Q: What is the target?

A: It is a Bradyrhizobium protein of the nucleotidyl transferase AbiEii/AbiGii toxin family, possibly just one domain of it. The site is mostly helical, with hydrophobic side chains flanked by arginines and other polar residues.

Q: The target sequence is: MRFKSEQHFRMADRLSCQSINELNPKKRERLEAMARVFRRLAVNAYMATDADMKRREWSKFNVDTTLIGLIDPPSPWDSLEEWQAYAAELDEMPPSKLVRPLLERAEETIVRKKLGLL

The starting design, a 73-residue minibinder, is: QSLLEYAEEQGILKYPLAKEQVELFEELIEEQKELAKTDPKKAAKNIEEFEDAFLAFVEYAKTDEFAEFAAEN

Computed backbone of the complex, before any changes:
Amino acid sequence: MRFKSEQHFRMADRLSCQSINELNPKKRERLEAMARVFRRLAVNAYMATDADMKRREWSKFNVDTTLIGLIDPPSPWDSLEEWQAYAAELDEMPPSKLVRPLLERAEETIVRKKLGLL
Amino acid sequence: QSLLEYAEEQGILKYPLAKEQVELFEELIEEQKELAKTDPKKAAKNIEEFEDAFLAFVEYAKTDEFAEFAAEN
């Protein structure tokens, strides 16, 4: 649901904002971990409404590897199409623990733009 | 019923990461007691939002995606 996806992004932003101001490093880490959870929830909720969005099997990314060639991400202000092209370039790379967070960030940015939140 | 009691009933506390996150929700809600002294309407709204977020987390914690995440962390 689009509404649920927006709610989850709002909670993630709230937790991230609180983590920036948190002085206790253990609590800050917990807040950041929870914010990541809500960003994944937001993407998953949106994917339930958009059959064209690519679904990835994240278990394939739990491998160590040496990356060949770095790809710079677009800026937050770059277009939806530029972020989609970036994600497609990442999909051409071998799955790994280094590629996974880049793809997750790209997914989250793409969904935020599709919802009009960026 | 406490958030930990509910989470235990839902079967997610087998993951240490899930327990940590449920405890974080309890801490976030407890922090609203101080805000309630000066802005009780905002504190009530915050508690409702954290409780809704907790329920969403519980359902996510039942998924294979979370099990993979918890096993790595």

How do they meet?

A: All structures and binding effects here are computed, and none is an experimental finding. The binder's second and third helices cover the target's Met11, Met34, Val37 and Phe38, while binder glutamates pair with its Arg14, Lys27, Arg30, Arg40 and Arg100. Each variant makes one change to the binder and is compared with the parent, the best design up to that point.

Q: What does isoleucine in place of Phe50 do?

A: It is expected to hurt badly. In the parent, this third-helix ring rests against the target's Met11 and Arg14, but the variant cannot be placed reliably on the target. A branched side chain probably cannot replace that broad, flat surface.

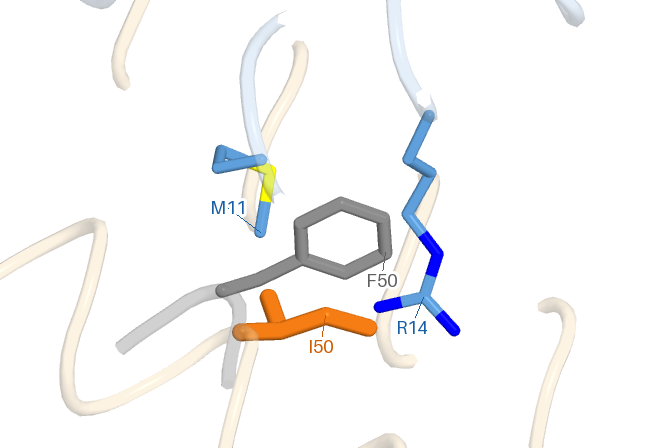
Isoleucine in place of Phe50 near the target's Met11 and Arg14, with the old side chain gray, the new one orange and target residues blue. These views use one predicted model apiece and draw its polar contacts as dashes; a bond that most other predictions lack is treated as absent in the text.

Q: And valine in place of Phe50?

A: This too is expected to hurt greatly, leaving no trustworthy binding arrangement. Valine is smaller still, so hydrophobicity alone seems insufficient beside the target's Met11 and Arg14.

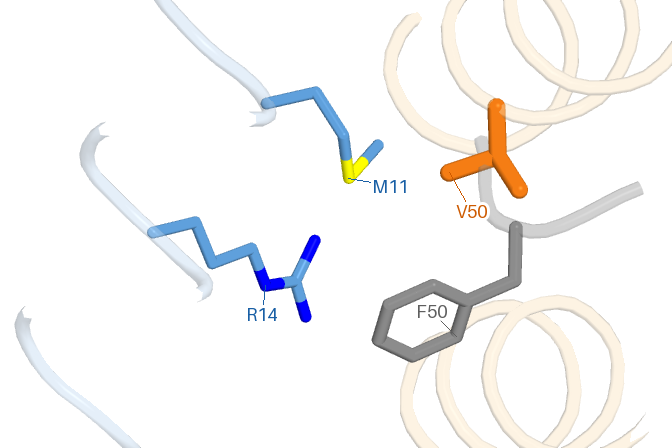
Valine in place of Phe50, with the target's Met11 and Arg14.

Q: What about phenylalanine in place of Glu65, on the fourth helix?

A: Little difference is expected. The glutamate forms a salt bridge with the target's Arg40 and a hydrogen bond with its Asn44, whereas the ring finds no lasting partner. Elsewhere, the backbone of binder Glu20 gains a hydrogen bond to target Arg30. The glutamate's links appear dispensable.

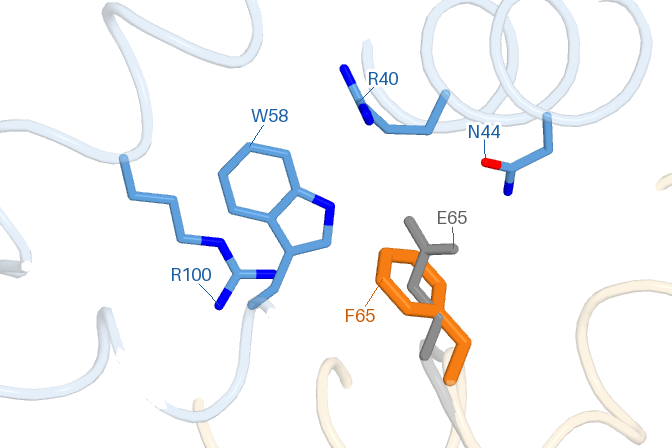
Phenylalanine in place of Glu65, with the target's Arg40, Asn44, Trp58 and Arg100.

Q: How does arginine in place of Glu49 fare?

A: The change is expected to hurt severely. Glu49, on the third helix, forms a salt bridge with the target's Arg14, and the variant has no dependable docking position. Losing that pair and setting like charges together is a plausible cause.

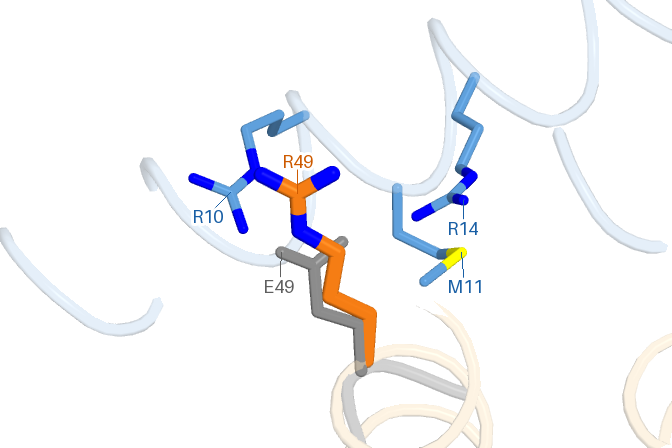
Arginine in place of Glu49, laid onto the parent's pose, with the target's Arg10, Met11 and Arg14.

Q: And alanine in place of Lys42?

A: It is expected to help, and this variant becomes the parent. Neither side chain at this third-helix position keeps contact with the target, so contacts do not explain the gain. Alanine may steady the helix, or one less positive charge may suit an arginine-rich site.

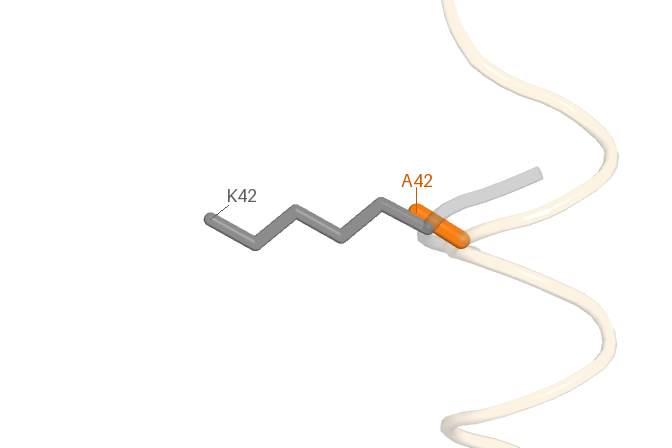
Alanine in place of Lys42, with no target residue near enough to draw.

Q: What happens with histidine in place of Gln21, on the second helix?

A: That is expected to hurt. Glutamine lies against the target's Met34, and histidine reaches Ala33 as well, while binder Glu65 loses its bridge to target Arg40. A polar ring may be a poor match for this nonpolar patch despite covering more of it.

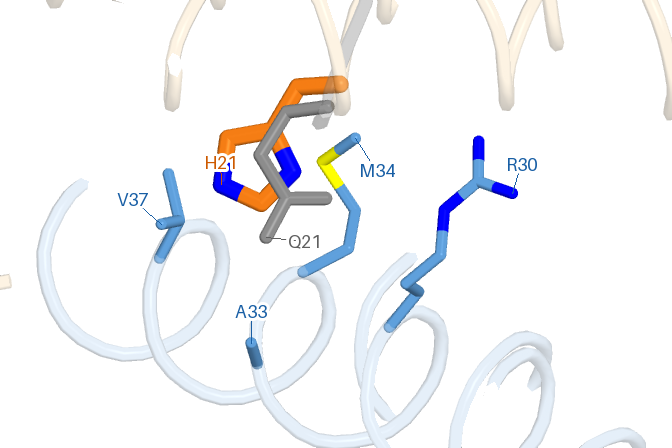
Histidine in place of Gln21, with the target's Arg30, Ala33, Met34 and Val37.

Q: And phenylalanine in place of Glu49?

A: It is expected to hurt a great deal, with the complex no longer modelled convincingly. Since a neutral ring fares badly as well as arginine, the shared loss of the bridge to target Arg14 is a likelier explanation than repulsion alone.

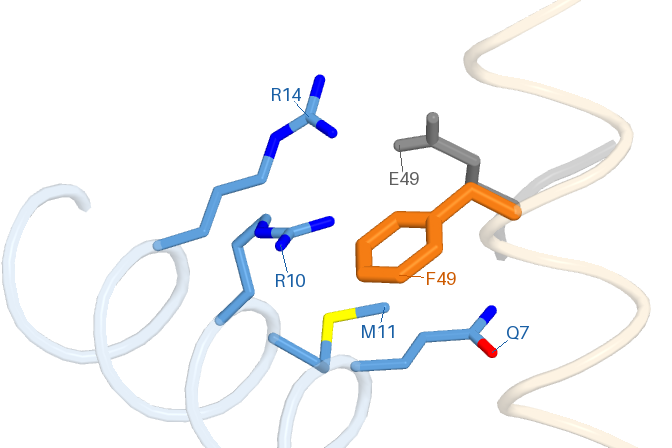
Phenylalanine in place of Glu49, with the target's Gln7, Arg10, Met11 and Arg14.

Q: What about alanine in place of Glu23?

A: The predicted effect is negligible. Neither residue holds on to the target from this second-helix position. Binder Glu68 gains a hydrogen bond to the backbone of target Ser59, without evident benefit.

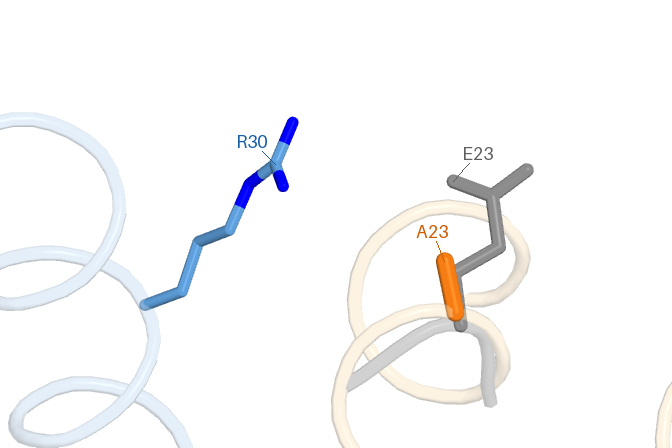
Alanine in place of Glu23, with the target's Arg30.

Q: What does aspartate in place of Phe50 do?

A: It is expected to hurt sharply, and no credible bound arrangement emerges. An acid could in principle pair with the target's Arg14, but it is short and charged, and probably cannot cover target Met11 as the ring does.

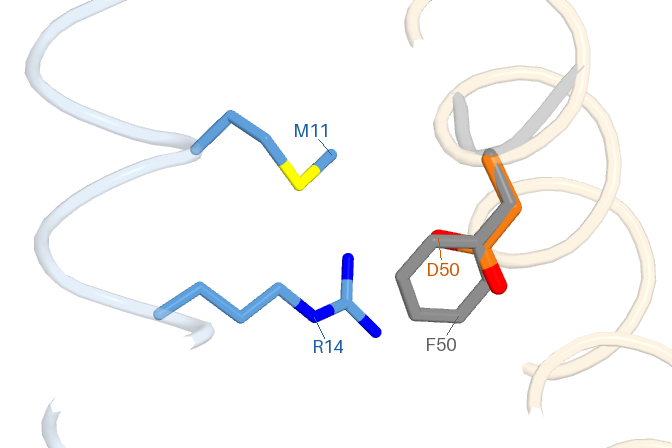
Aspartate in place of Phe50, laid onto the parent's pose, with the target's Met11 and Arg14.

Q: And glycine in place of Glu68?

A: Glycine is expected to hurt. The glutamate leans on the target's Ser59, and that contact disappears, although binder Glu27 now touches target Lys27. Glycine's flexibility may also loosen the fourth helix.

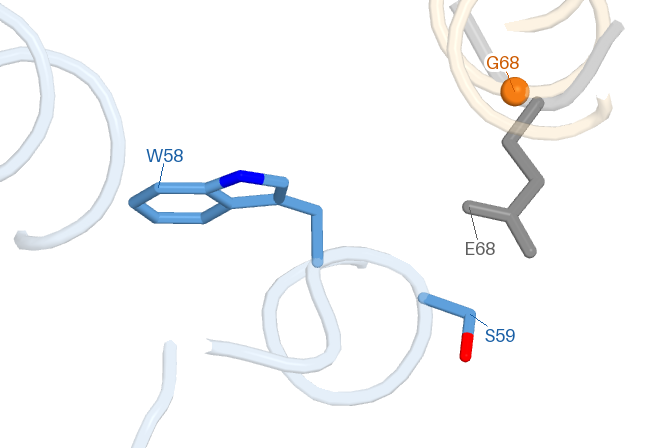
Glycine in place of Glu68, with the target's Trp58 and Ser59.

Q: How about tyrosine in place of Leu24?

A: This is expected to hurt heavily. From the second helix, leucine nestles among the target's Lys27, Arg30, Leu31 and Met34, while the variant's placement is uncertain. The space is probably too tight for a long ring with a polar tip.

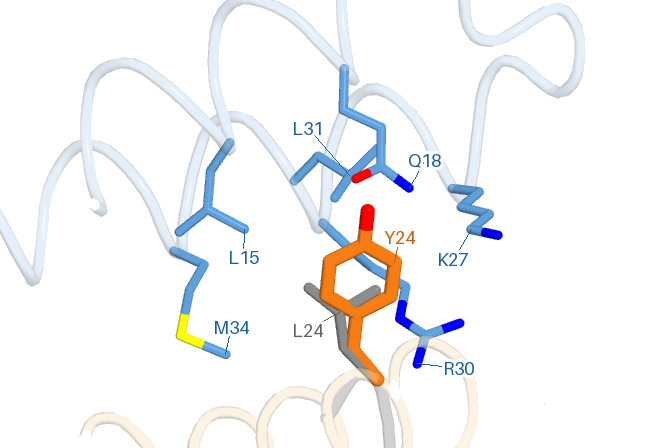
Tyrosine in place of Leu24, laid onto the parent's pose, with the target's Leu15, Gln18, Lys27, Arg30, Leu31 and Met34.

Q: And phenylalanine in place of Gln21?

A: It is expected to help greatly, and the variant becomes the parent, keeping Ala42. Where glutamine meets only the target's Met34, the ring spans Ala33, Met34 and Val37. Binder Phe69 also settles against target Ala33, Arg36 and Val37, suggesting a shared hydrophobic cluster that the more polar histidine does not support.

Binder Glu68 leaves target Ser59, and binder Glu65 loses its bridge to target Arg40. That bridge goes with histidine too, so its loss alone is unlikely to explain either result.

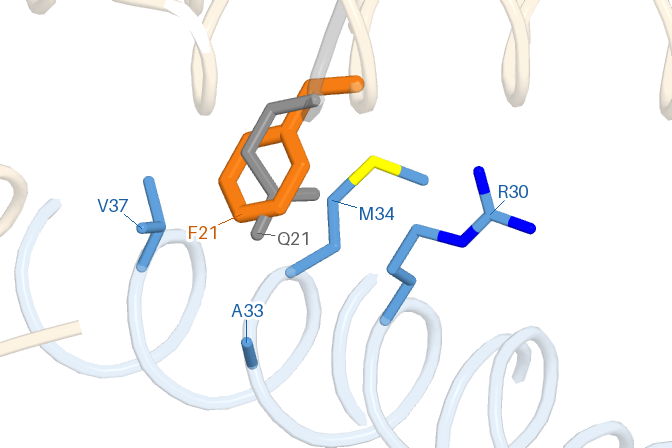
Phenylalanine in place of Gln21, with the target's Arg30, Ala33, Met34 and Val37.

Q: What about methionine in place of Phe57, on the third helix?

A: No real change is expected. In this parent the ring only grazes the target's Val37 and Phe38, and methionine grazes just Phe38, so there seems little to lose. Binder Glu31 also drops its hydrogen bond to target Gln18.

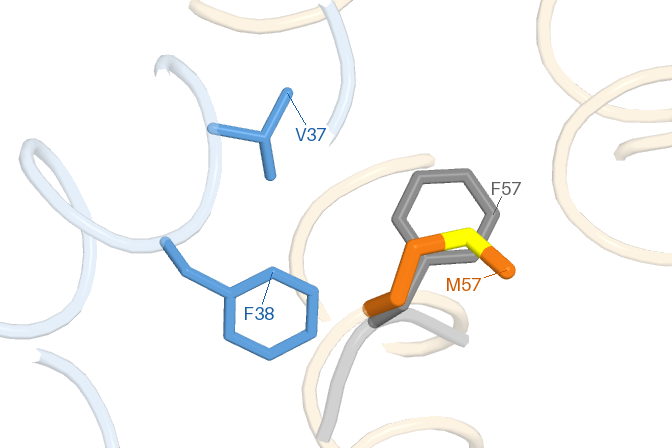
Methionine in place of Phe57, with the target's Val37 and Phe38.

Q: And aspartate in place of Glu31?

A: The prediction stays about level. From the second helix, glutamate hydrogen-bonds to the target's Gln18 and pairs with its Lys27, while the shorter aspartate merely brushes Gln18. These links apparently add little, perhaps because water competes for them.

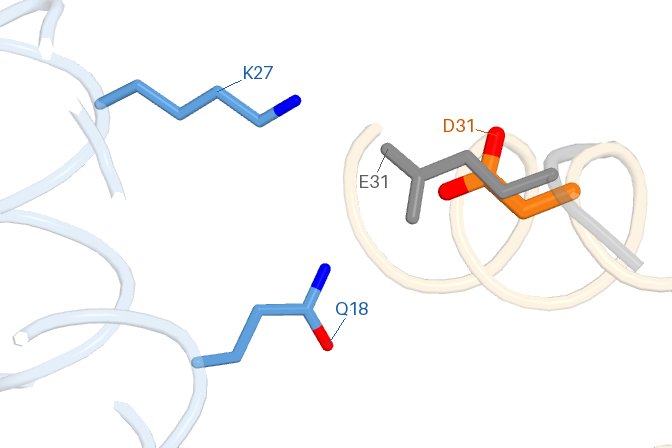
Aspartate in place of Glu31, with the target's Gln18 and Lys27.

Q: How does tyrosine in place of Phe50 fare?

A: It is expected to neither help nor hurt. Tyrosine keeps the ring against the target's Met11 and Arg14 and adds a hydrogen bond to its Gln18. Meanwhile, binder Glu31 and Asn46 lose their hydrogen bonds to target Gln18 and Arg14, respectively. Set beside isoleucine, valine and aspartate, this suggests that the aromatic ring is what matters.

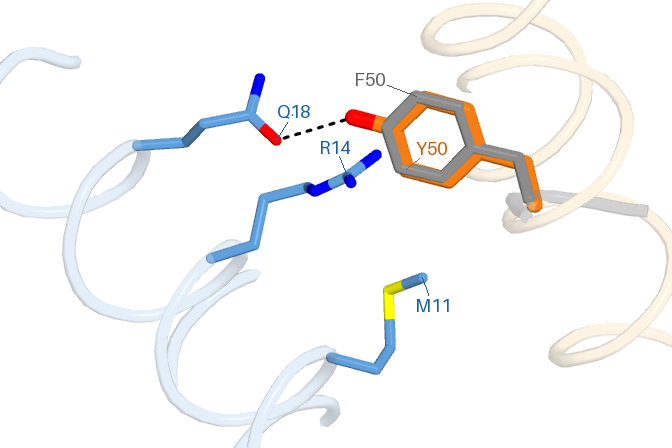
Tyrosine in place of Phe50, with the target's Met11, Arg14 and Gln18.

Q: And tyrosine in place of Phe57?

A: The expected result is much like the parent's. Either ring only skims the target's Val37 and Phe38, so the hydroxyl seems easily accommodated. Binder Glu65 regains its bridge to target Arg40, to no clear advantage.

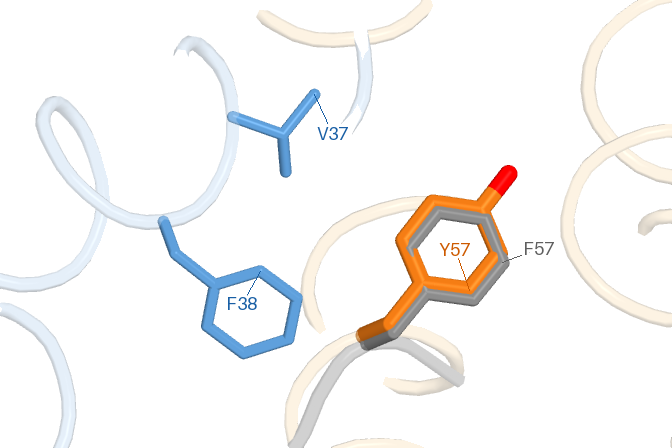
Tyrosine in place of Phe57, with the target's Val37 and Phe38.

Q: What does lysine in place of Glu65 do?

A: Reversing this charge is expected to matter little. A hydrogen bond to the target's Asn44 gives way to a faint touch. As with phenylalanine, the position appears tolerant.

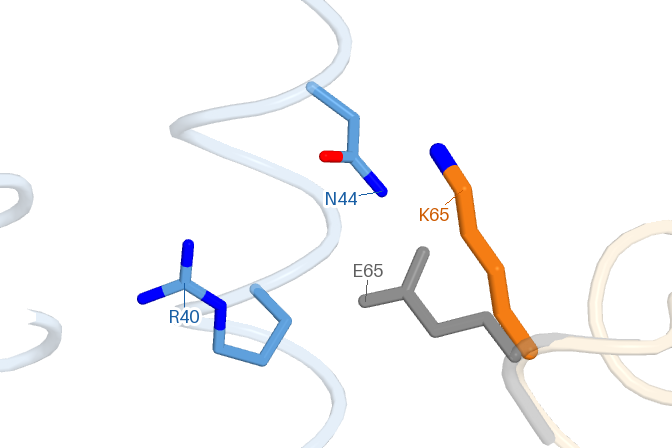
Lysine in place of Glu65, with the target's Arg40 and Asn44.

Q: And lysine in place of Glu34?

A: It leaves the prediction essentially unchanged. Neither side chain engages the target from this spot on the second helix, which probably explains why either charge is acceptable.

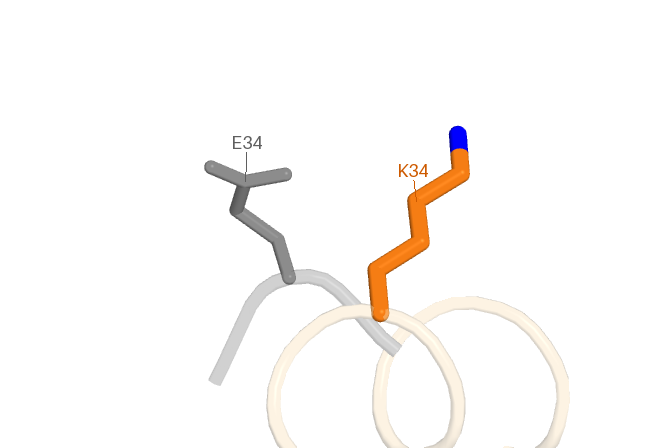
Lysine in place of Glu34, with no target residue near enough to draw.

Q: What about valine in place of Ala56?

A: No appreciable effect is expected. From the third helix, alanine lightly touches the target's His8 and Leu41, while valine sits more firmly against His8 alone. The extra bulk seems to fit without adding much.

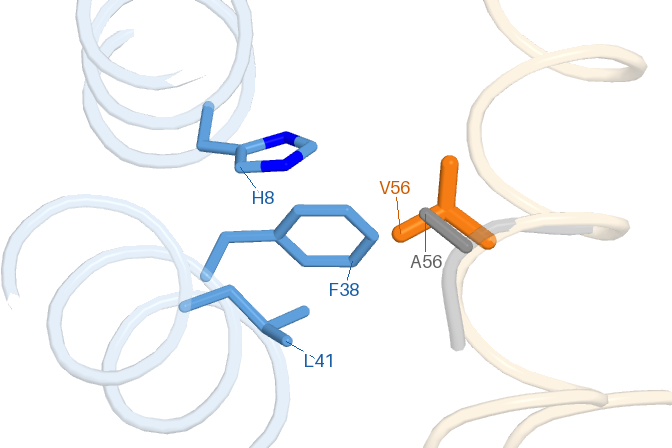
Valine in place of Ala56, with the target's His8, Phe38 and Leu41.

Q: Which design is best overall?

A: The one with alanine in place of Lys42 and phenylalanine in place of Gln21. It is predicted to be far better than the start, with a confidently modelled interface.

Its sequence is: QSLLEYAEEQGILKYPLAKEFVELFEELIEEQKELAKTDPKAAAKNIEEFEDAFLAFVEYAKTDEFAEFAAEN

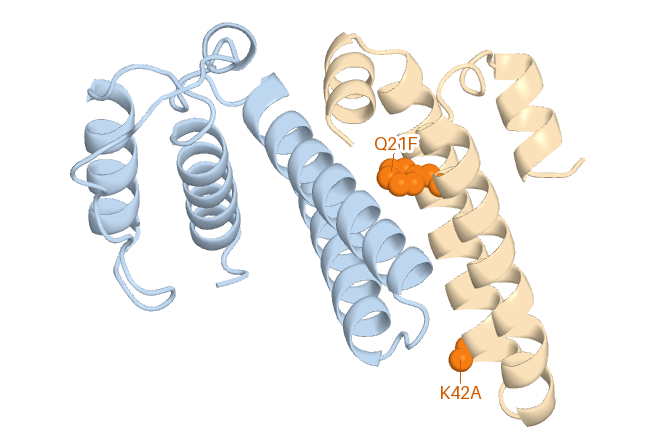
The whole final complex, with the target pale blue, the binder pale orange and the side chains that differ from the start as orange spheres.

Q: What does this target want from a binder?

A: The predictions favor a hydrophobic center with a well-placed acid beside it. On the binder, that means phenylalanine at 21 over the target's Ala33, Met34 and Val37, leucine at 24 beside its Leu31 and Met34, phenylalanine or tyrosine at 50 against its Met11 and Arg14, and glutamate at 49 to pair with that arginine. Binder Phe25, Ala53, Tyr60 and Phe69 complete the nonpolar face, though no variant tests them.

Away from the interface, alanine is favored over lysine at binder position 42, while 23, 31, 34, 56, 57 and 65 tolerate the changes tried. The predictions argue against small or non-aromatic side chains at 50, giving up the acid at 49, tyrosine at 24, histidine at 21 and glycine at 68.